The starting design is a 75-residue minibinder, helical with a tail rich in arginine and aspartate, and it has no reliably predicted position on its target, a probable inosine/xanthosine triphosphatase from the TACK group. All structures and binding effects described here come from a structure prediction model, not from experiments.

Target sequence: MLVVVGTLNPSKIEGVRRAFTRVFGGAEVLGVKVEGLKPQPVGIDEIVEGARKRALYASSRQDADFAVGVEAGIIPVGGHALDVQAAYIVSRMGEESVGFSPGFPLPRRFVEPLYRGVYSELEEVADSYFGTENIGERGGVIRLLSKGRVTREDLSYYATLMALIPFENRELYFKPG

Starting binder sequence: MTDEELVEAIREAGRKAKSEKDLDRYVDLYSEAADRGALTRDQVREFLDRFRALARRFERRGGDRDRDRDRRDDR

Folding the sequences together gives this model.
Amino acid sequence: MLVVVGTLNPSKIEGVRRAFTRVFGGAEVLGVKVEGLKPQPVGIDEIVEGARKRALYASSRQDADFAVGVEAGIIPVGGHALDVQAAYIVSRMGEESVGFSPGFPLPRRFVEPLYRGVYSELEEVADSYFGTENIGERGGVIRLLSKGRVTREDLSYYATLMALIPFENRELYFKPG
Amino acid sequence: MTDEELVEAIREAGRKAKSEKDLDRYVDLYSEAADRGALTRDQVREFLDRFRALARRFERRGGDRDRDRDRRDDR
Repeated sequence: MLVVVGTLNPSKIEGVRRAFTRVFGGAEVLGVKVEGLKPQPVGIDEIVEGARKRALYASSRQDADFAVGVEAGIIPVGGHALDVQAAYIVSRMGEESVGFSPGFPLPRRFVEPLYRGVYSELEEVADSYFGTENIGERGGVIRLLSKGRVTREDLSYYATLMALIPFENRELYFKPG
Repeated sequence: MTDEELVEAIREAGRKAKSEKDLDRYVDLYSEAADRGALTRDQVREFLDRFRALARRFERRGGDRDRDRDRRDDR
């Protein structure tokens, strides 16, 4: 089984690999770069569109059994800003699915500069505040905020695992009615 | 825009695409049609196959250079 992922981010690739391994017993997983994406998606539609775009372009770069796109973004809801990841899956047969990671709240002091355009991406704000570099490749903001309990890879794993549910139940989700 | 008009808009976007950037409109129209349930299974297959063909045709040789990896990782 070959899976192509529309990212070069190691945490996203490994999260996807873990999910496919859990469901199917194993997979060869290959990352490919996708261009032209929004630097900081806001709202469910932008997050899902980013994930879908990653999956579609990945499917064009590599003939695989599945193409996966993973996109992180911010959902404003109920006076809070939640960081979530979406995973979008397209099978070789054209079957499509989406799933989300658990969301975690962001500090207002991180979100307000993003909304005002002072910073382009959450990682920039987090690196500035913590005095770190490249936090997104070192487990993400979630690793620091959760004190090491949850990583960016864990979120990508759960988002992908949720998106795999229809492929474990193909007759229920994809069979013509 | 009706479902039928949206389906035709996707086809027209595919016919008029001249670069990889033009495929963003194709994807946007496809996504809207998928979100509203406007596509049959045959149309989904048609549009994905067409997209893959167009994307391969416009693919830059040598790939894009890696940019700031931090910005990619936040998405």

What happens on changing alanine 34 to lysine, in the binder's second helix?

Result: The substitution is predicted to boost binding, and this becomes the working design. The binder now takes a defined position, with Lys34 resting against target Glu96. A long, positive side chain plausibly suits this acidic spot, although no salt bridge is seen.

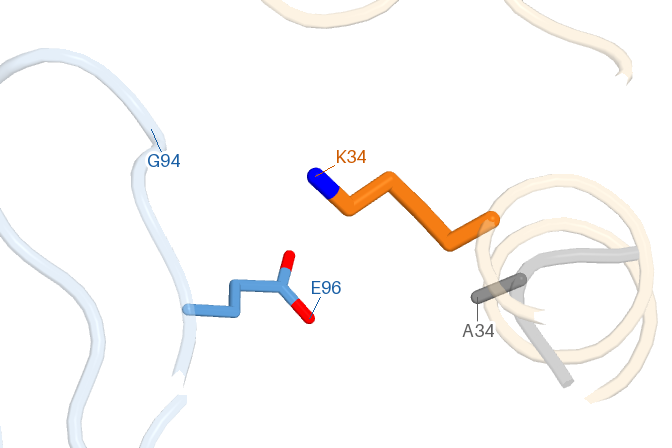
Alanine 34 to lysine, with the old side chain in gray, the new one in orange, and target Gly94 and Glu96 in blue. Throughout, dashed lines are the polar contacts of just the one model drawn; only those that persist from model to model count as bonds in the text.

How does arginine 71 to lysine, in the binder's tail, fare?

Result: Expected affinity stays about the same, so the working design keeps Arg71. The arginine forms a salt bridge with target Glu121, while lysine finds no lasting partner, which suggests the bridge contributes little.

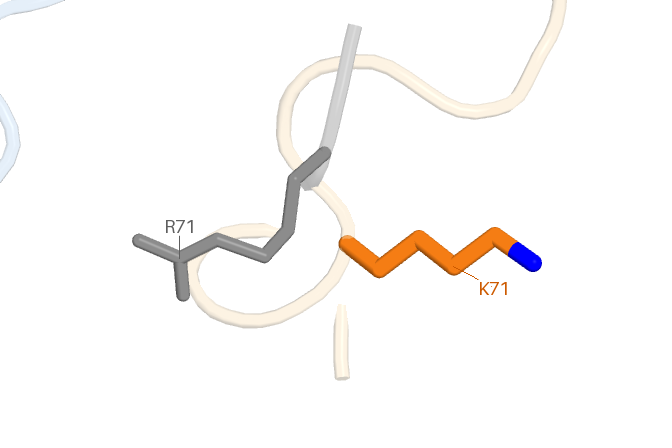
Arginine 71 to lysine, with the old binder overlaid on the new pose and no target residue near enough to draw.

What about the neighboring tail position, arginine 72 to tyrosine?

Result: Predicted binding is essentially unchanged, and the substitution is set aside. Both side chains only graze target Glu121. Binder Asp70 and Asp74 move away from the like charges of target Glu35 and Glu137, without evident benefit.

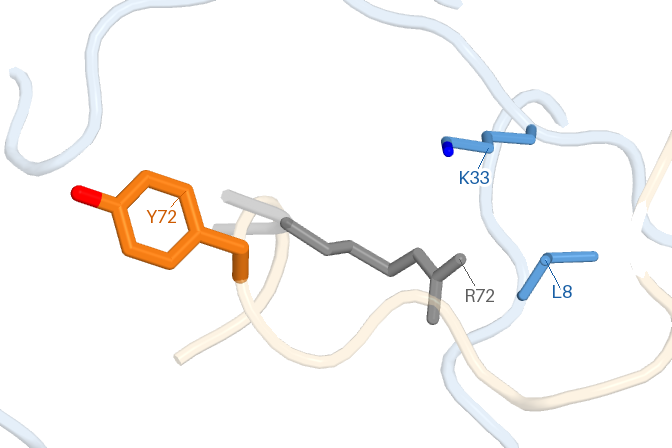
Arginine 72 to tyrosine, shown with target Leu8 and Lys33.

Back in the second helix, what does serine 31 to methionine do?

Result: It is expected to enhance affinity greatly, and it joins the working design. Serine touches and hydrogen-bonds to target Arg52, whereas methionine lies across Arg52, Lys53 and Leu56 of that target helix. The leucine and the carbon stems of the two basic residues probably offer a greasy surface that suits methionine. Elsewhere, binder Val27 moves from target Lys53 to Tyr57, binder Phe51 meets target Ser60, and binder Glu20 leaves target Tyr57 and Arg61.

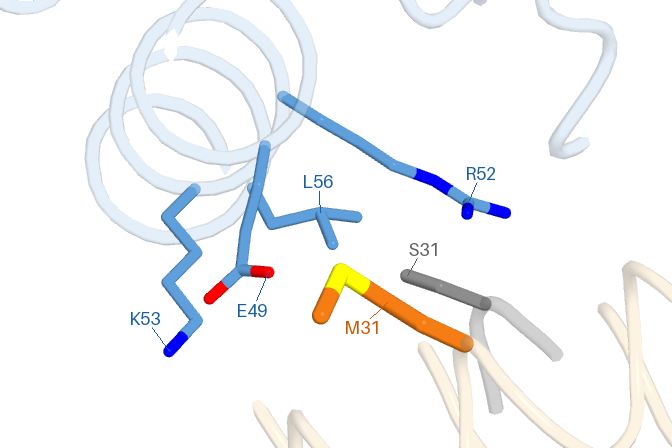
Serine 31 to methionine, beside target Glu49, Arg52, Lys53 and Leu56.

What is the effect of arginine 69 to tyrosine, in the tail?

Result: Modelled binding holds level, and Arg69 stays. Neither residue keeps steady contact with the target, so the ring apparently has no surface to exploit.

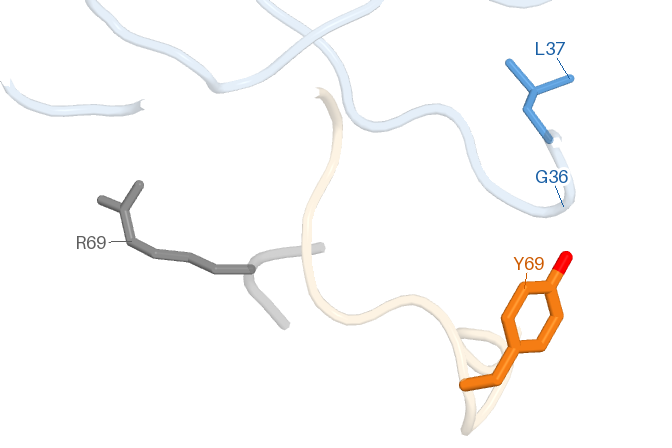
Arginine 69 to tyrosine, with the old binder overlaid on the new pose, near target Gly36 and Leu37.

How does the second helix take valine 27 to phenylalanine?

Result: This is predicted to diminish binding sharply, and the working design keeps Val27. Valine sits against target Tyr57, but with phenylalanine the binder can no longer be placed with confidence. The likely reason is that the ring is too bulky for the space between the binder and target helices.

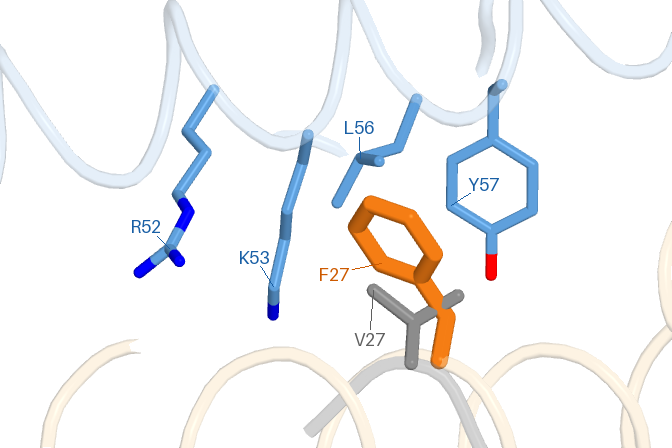
Valine 27 to phenylalanine, with the variant overlaid on the earlier pose, among target Arg52, Lys53, Leu56 and Tyr57.

What follows from aspartate 66 to glutamate, in the tail?

Result: No real change in affinity is expected, and Asp66 remains. The charge is the same, and neither the shorter nor the longer acid engages the target consistently.

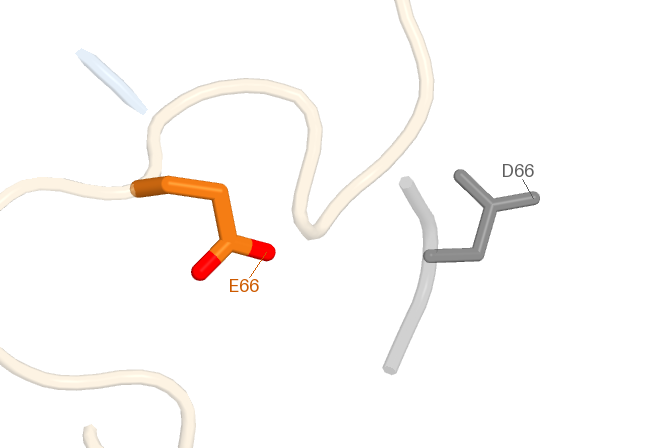
Aspartate 66 to glutamate, with the old binder overlaid on the new pose and no target residue in drawing range.

What does lysine 21 to alanine do, early in the second helix?

Result: Predicted binding is about the same, so Lys21 is retained. Neither side chain has a stable target partner. Binder Val27 gains a contact with target Lys53, to no apparent advantage.

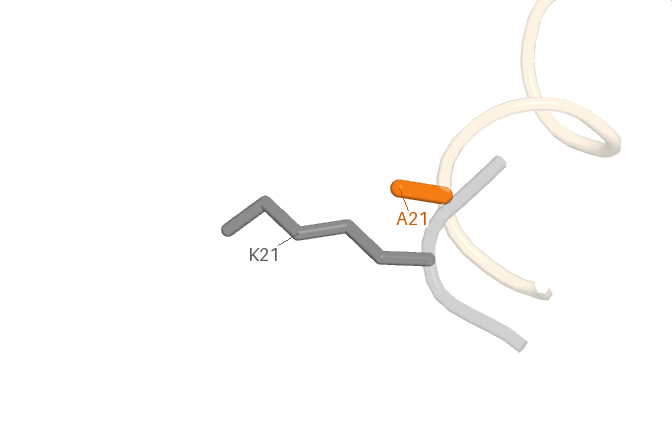
Lysine 21 to alanine, with no target residue close enough to show.

In the third helix, what comes of phenylalanine 47 to leucine?

Result: The substitution is expected to enhance affinity and is carried forward with Lys34 and Met31. Neither residue holds a target contact, so the effect seems indirect. The binder's own Arg52 gains hydrogen bonds to target Ser59 and the backbone of target Arg92, binder Val27 reaches target Lys53, and binder Phe51 leaves target Ser60. The smaller leucine may let the binder's helices settle differently.

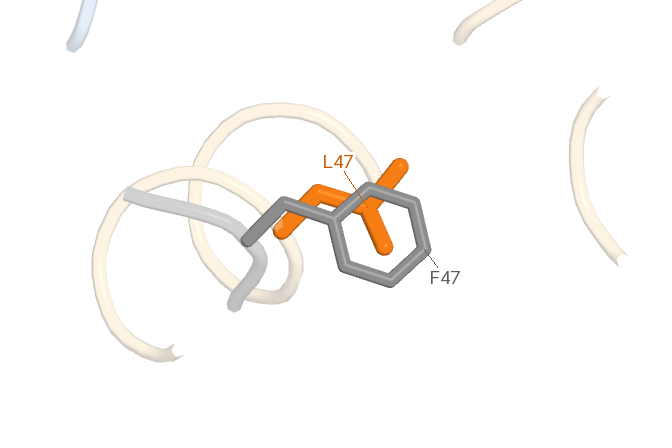
Phenylalanine 47 to leucine, with no target residue near enough to draw.

Near the start of the tail, how does aspartate 64 to glycine fare?

Result: It leaves expected affinity much as it was and is not adopted. Glycine removes a charge and loosens the backbone, but the position has no lasting target contact in either design.

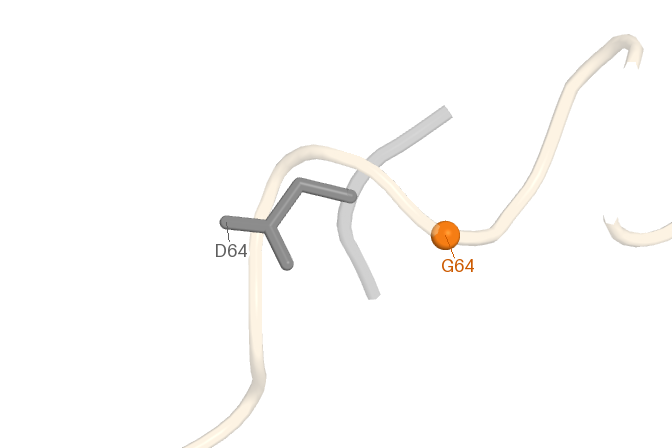
Aspartate 64 to glycine, with no target residue in drawing range.

At the tail's tip, what happens with arginine 75 to glycine?

Result: Binding is predicted to stay level, and Arg75 is kept. Arginine lies against target Pro39 and Gln40, hydrogen-bonds to the Pro39 backbone, and bonds through its own backbone to target Arg152. Glycine loses all of this and the pose shifts, so the contacts do not explain the outcome.

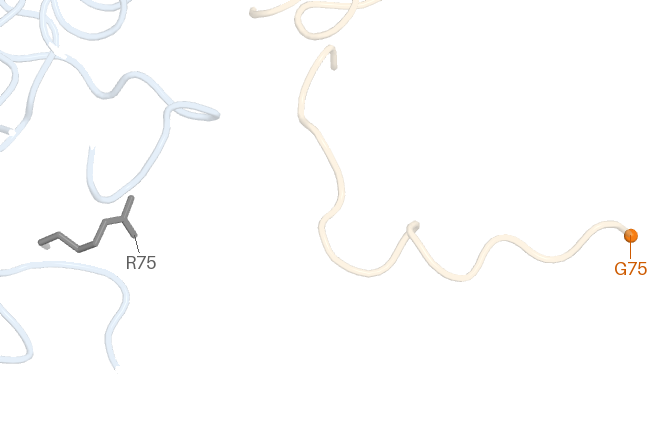
Arginine 75 to glycine, with the old binder overlaid on the new pose and no target residue close enough to show.

What about glycine 62 to aspartate, at the far end of the third helix?

Result: Computed affinity hardly moves, and Gly62 stays. Neither residue engages the target steadily, so the added charge presumably has nothing there to act on.

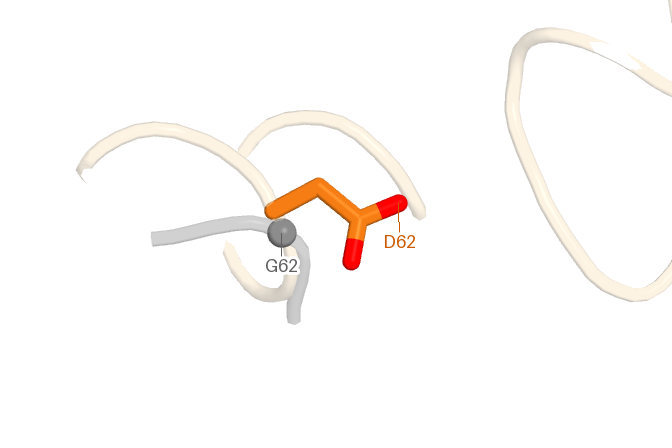
Glycine 62 to aspartate, with no target residue near enough to draw.

How does the tail respond to arginine 67 to leucine?

Result: The design is expected to bind about as well as before and is set aside. Arginine only brushes target Leu8, and leucine forms no hydrophobic contact in its place. Binder Arg75 also loses its hydrogen bond to the backbone of target Pro39, at no evident cost.

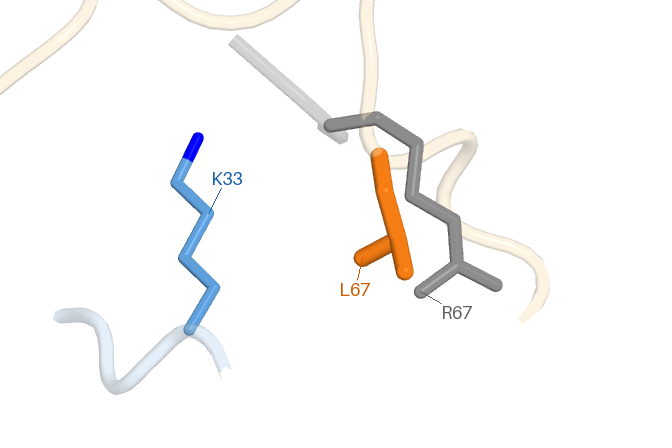
Arginine 67 to leucine, shown with target Lys33.

What does a charge reversal in the tail, arginine 72 to glutamate, bring?

Result: Predicted affinity is about unchanged, and Arg72 remains. In the current working design, this arginine runs along target Leu37, Lys38 and Pro39, hydrogen-bonding to the Leu37 backbone and, through its own backbone, to target Glu121. Glutamate merely skims target Leu8. Relief of repulsion between the arginine and target Arg54 might offset the losses, or these contacts may simply carry little weight.

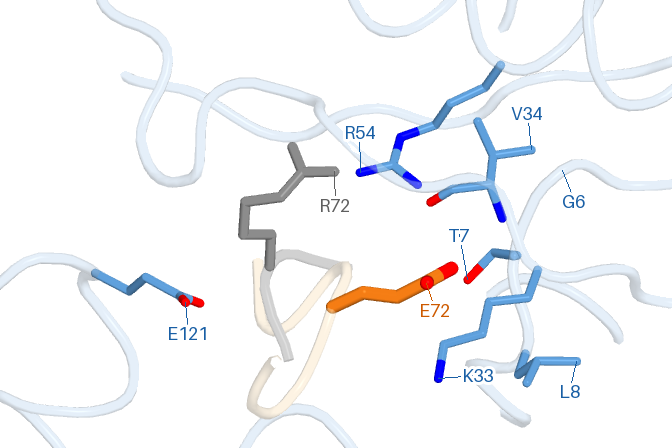
Arginine 72 to glutamate, with target residues including Leu8, Lys33, Arg54 and Glu121.

In the second helix again, what comes of methionine 31 to tryptophan?

Result: It is expected to reduce affinity greatly, so Met31 stays. Tryptophan keeps methionine's contacts with target Arg52 and Leu56 but trades target Lys53 for Glu96. Binder Val27 and Asp28 also lose their hold on Lys53. New contacts, including a salt bridge from binder Asp24 to that lysine, do not compensate, suggesting that the rigid ring distorts the fit.

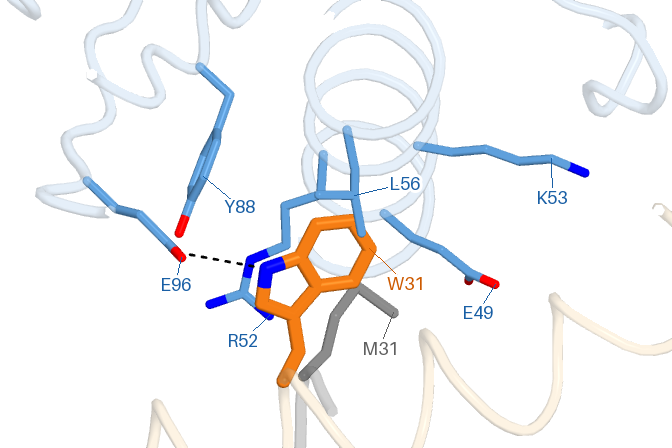
Methionine 31 to tryptophan, among target Glu49, Arg52, Lys53, Leu56, Tyr88 and Glu96.

What is the effect of arginine 56 to lysine, in the binder's third helix?

Result: Modelled binding is much the same, and the arginine is retained. It hydrogen-bonds to the backbone of target Ser60, which lysine scarcely reaches, so that bond appears dispensable.

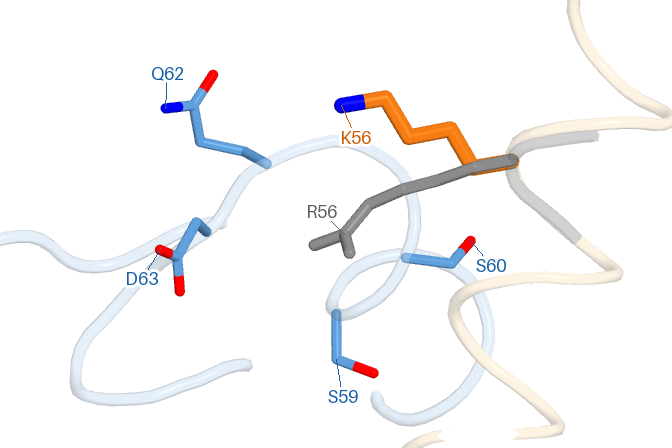
Arginine 56 to lysine, beside target Ser59, Ser60, Gln62 and Asp63.

How does lysine 34 to serine, in the second helix, turn out?

Result: The substitution is predicted to diminish binding, and Lys34 is kept. Lysine now hydrogen-bonds to the backbone of target Gly94 as well as resting on target Glu96, while serine makes only glancing contact with target Arg52 and Glu96. Among other rearrangements, binder Arg52 loses its bond to target Ser59. Since alanine and serine both trail lysine, this site probably rewards reach, positive charge or both.

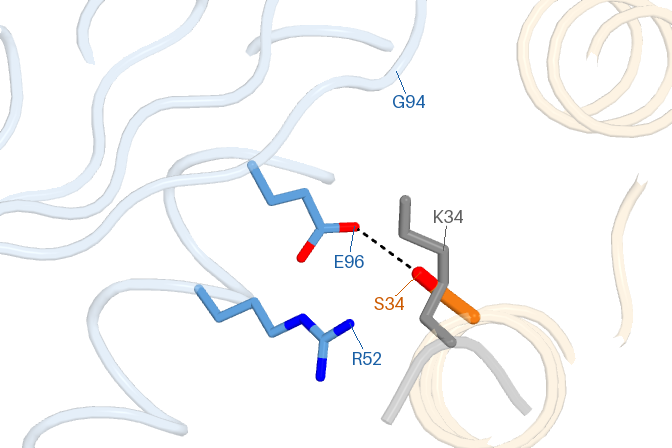
Lysine 34 to serine, shown with target Arg52, Gly94 and Glu96.

One turn back along that helix, what does methionine 31 to arginine do?

Result: Arginine is predicted to diminish binding severely, and the working design keeps Met31. Where methionine spans target Arg52, Lys53 and Leu56, arginine contacts only Arg52 and puts a positive charge beside it. Repulsion and lost hydrophobic contact likely outweigh gains elsewhere, such as binder Leu23 meeting target Tyr57.

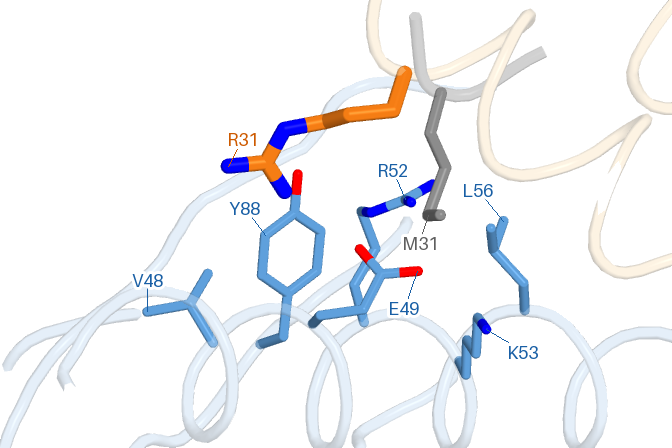
Methionine 31 to arginine, among target Val48, Glu49, Arg52, Lys53, Leu56 and Tyr88.

The best design overall combines alanine 34 to lysine, serine 31 to methionine and phenylalanine 47 to leucine. It is predicted to bind far better than the starting design, with a confidently modelled interface.

Final binder sequence: MTDEELVEAIREAGRKAKSEKDLDRYVDLYMEAKDRGALTRDQVRELLDRFRALARRFERRGGDRDRDRDRRDDR

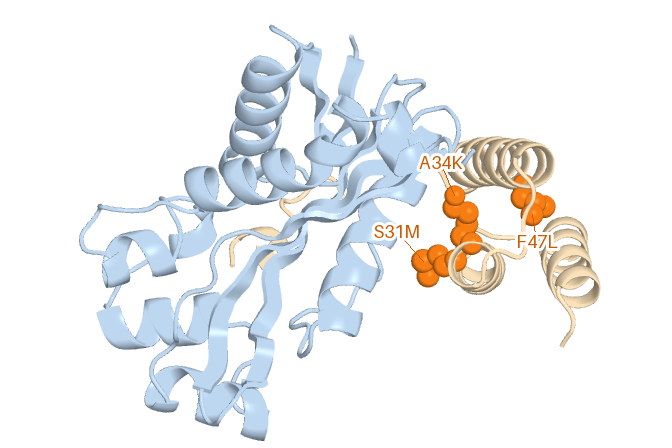
The whole final complex, with the target in pale blue, the binder in pale orange, and side chains that differ from the start as orange spheres.

Against this target, the predictions favor a binder whose second helix lies along the target helix bearing Arg52, Lys53, Leu56 and Tyr57. Binder position 31 does best with a flexible hydrophobic side chain, methionine, and position 27 with a compact one, valine. Position 34 prefers a long, positive lysine that reaches target Gly94 and Glu96. Around them, binder Glu20, Asp28 and Asp35 form salt bridges with target Arg61, Lys53 and Arg52, respectively, although no substitution tests their worth.

In the third helix, the predictions favor leucine over phenylalanine at position 47, apparently as indirect support. In that arrangement, binder Phe51 covers target Leu56 and Tyr57, and binder Arg52 bonds to target Ser59 and the backbone of target Arg92. The choices to avoid are a bulky ring at binder position 27 or 31, serine or arginine at 31, and a short side chain at 34. The tail makes modelled contacts, yet no single substitution tried there appreciably changes predicted binding, so the fit of the helices appears to matter most.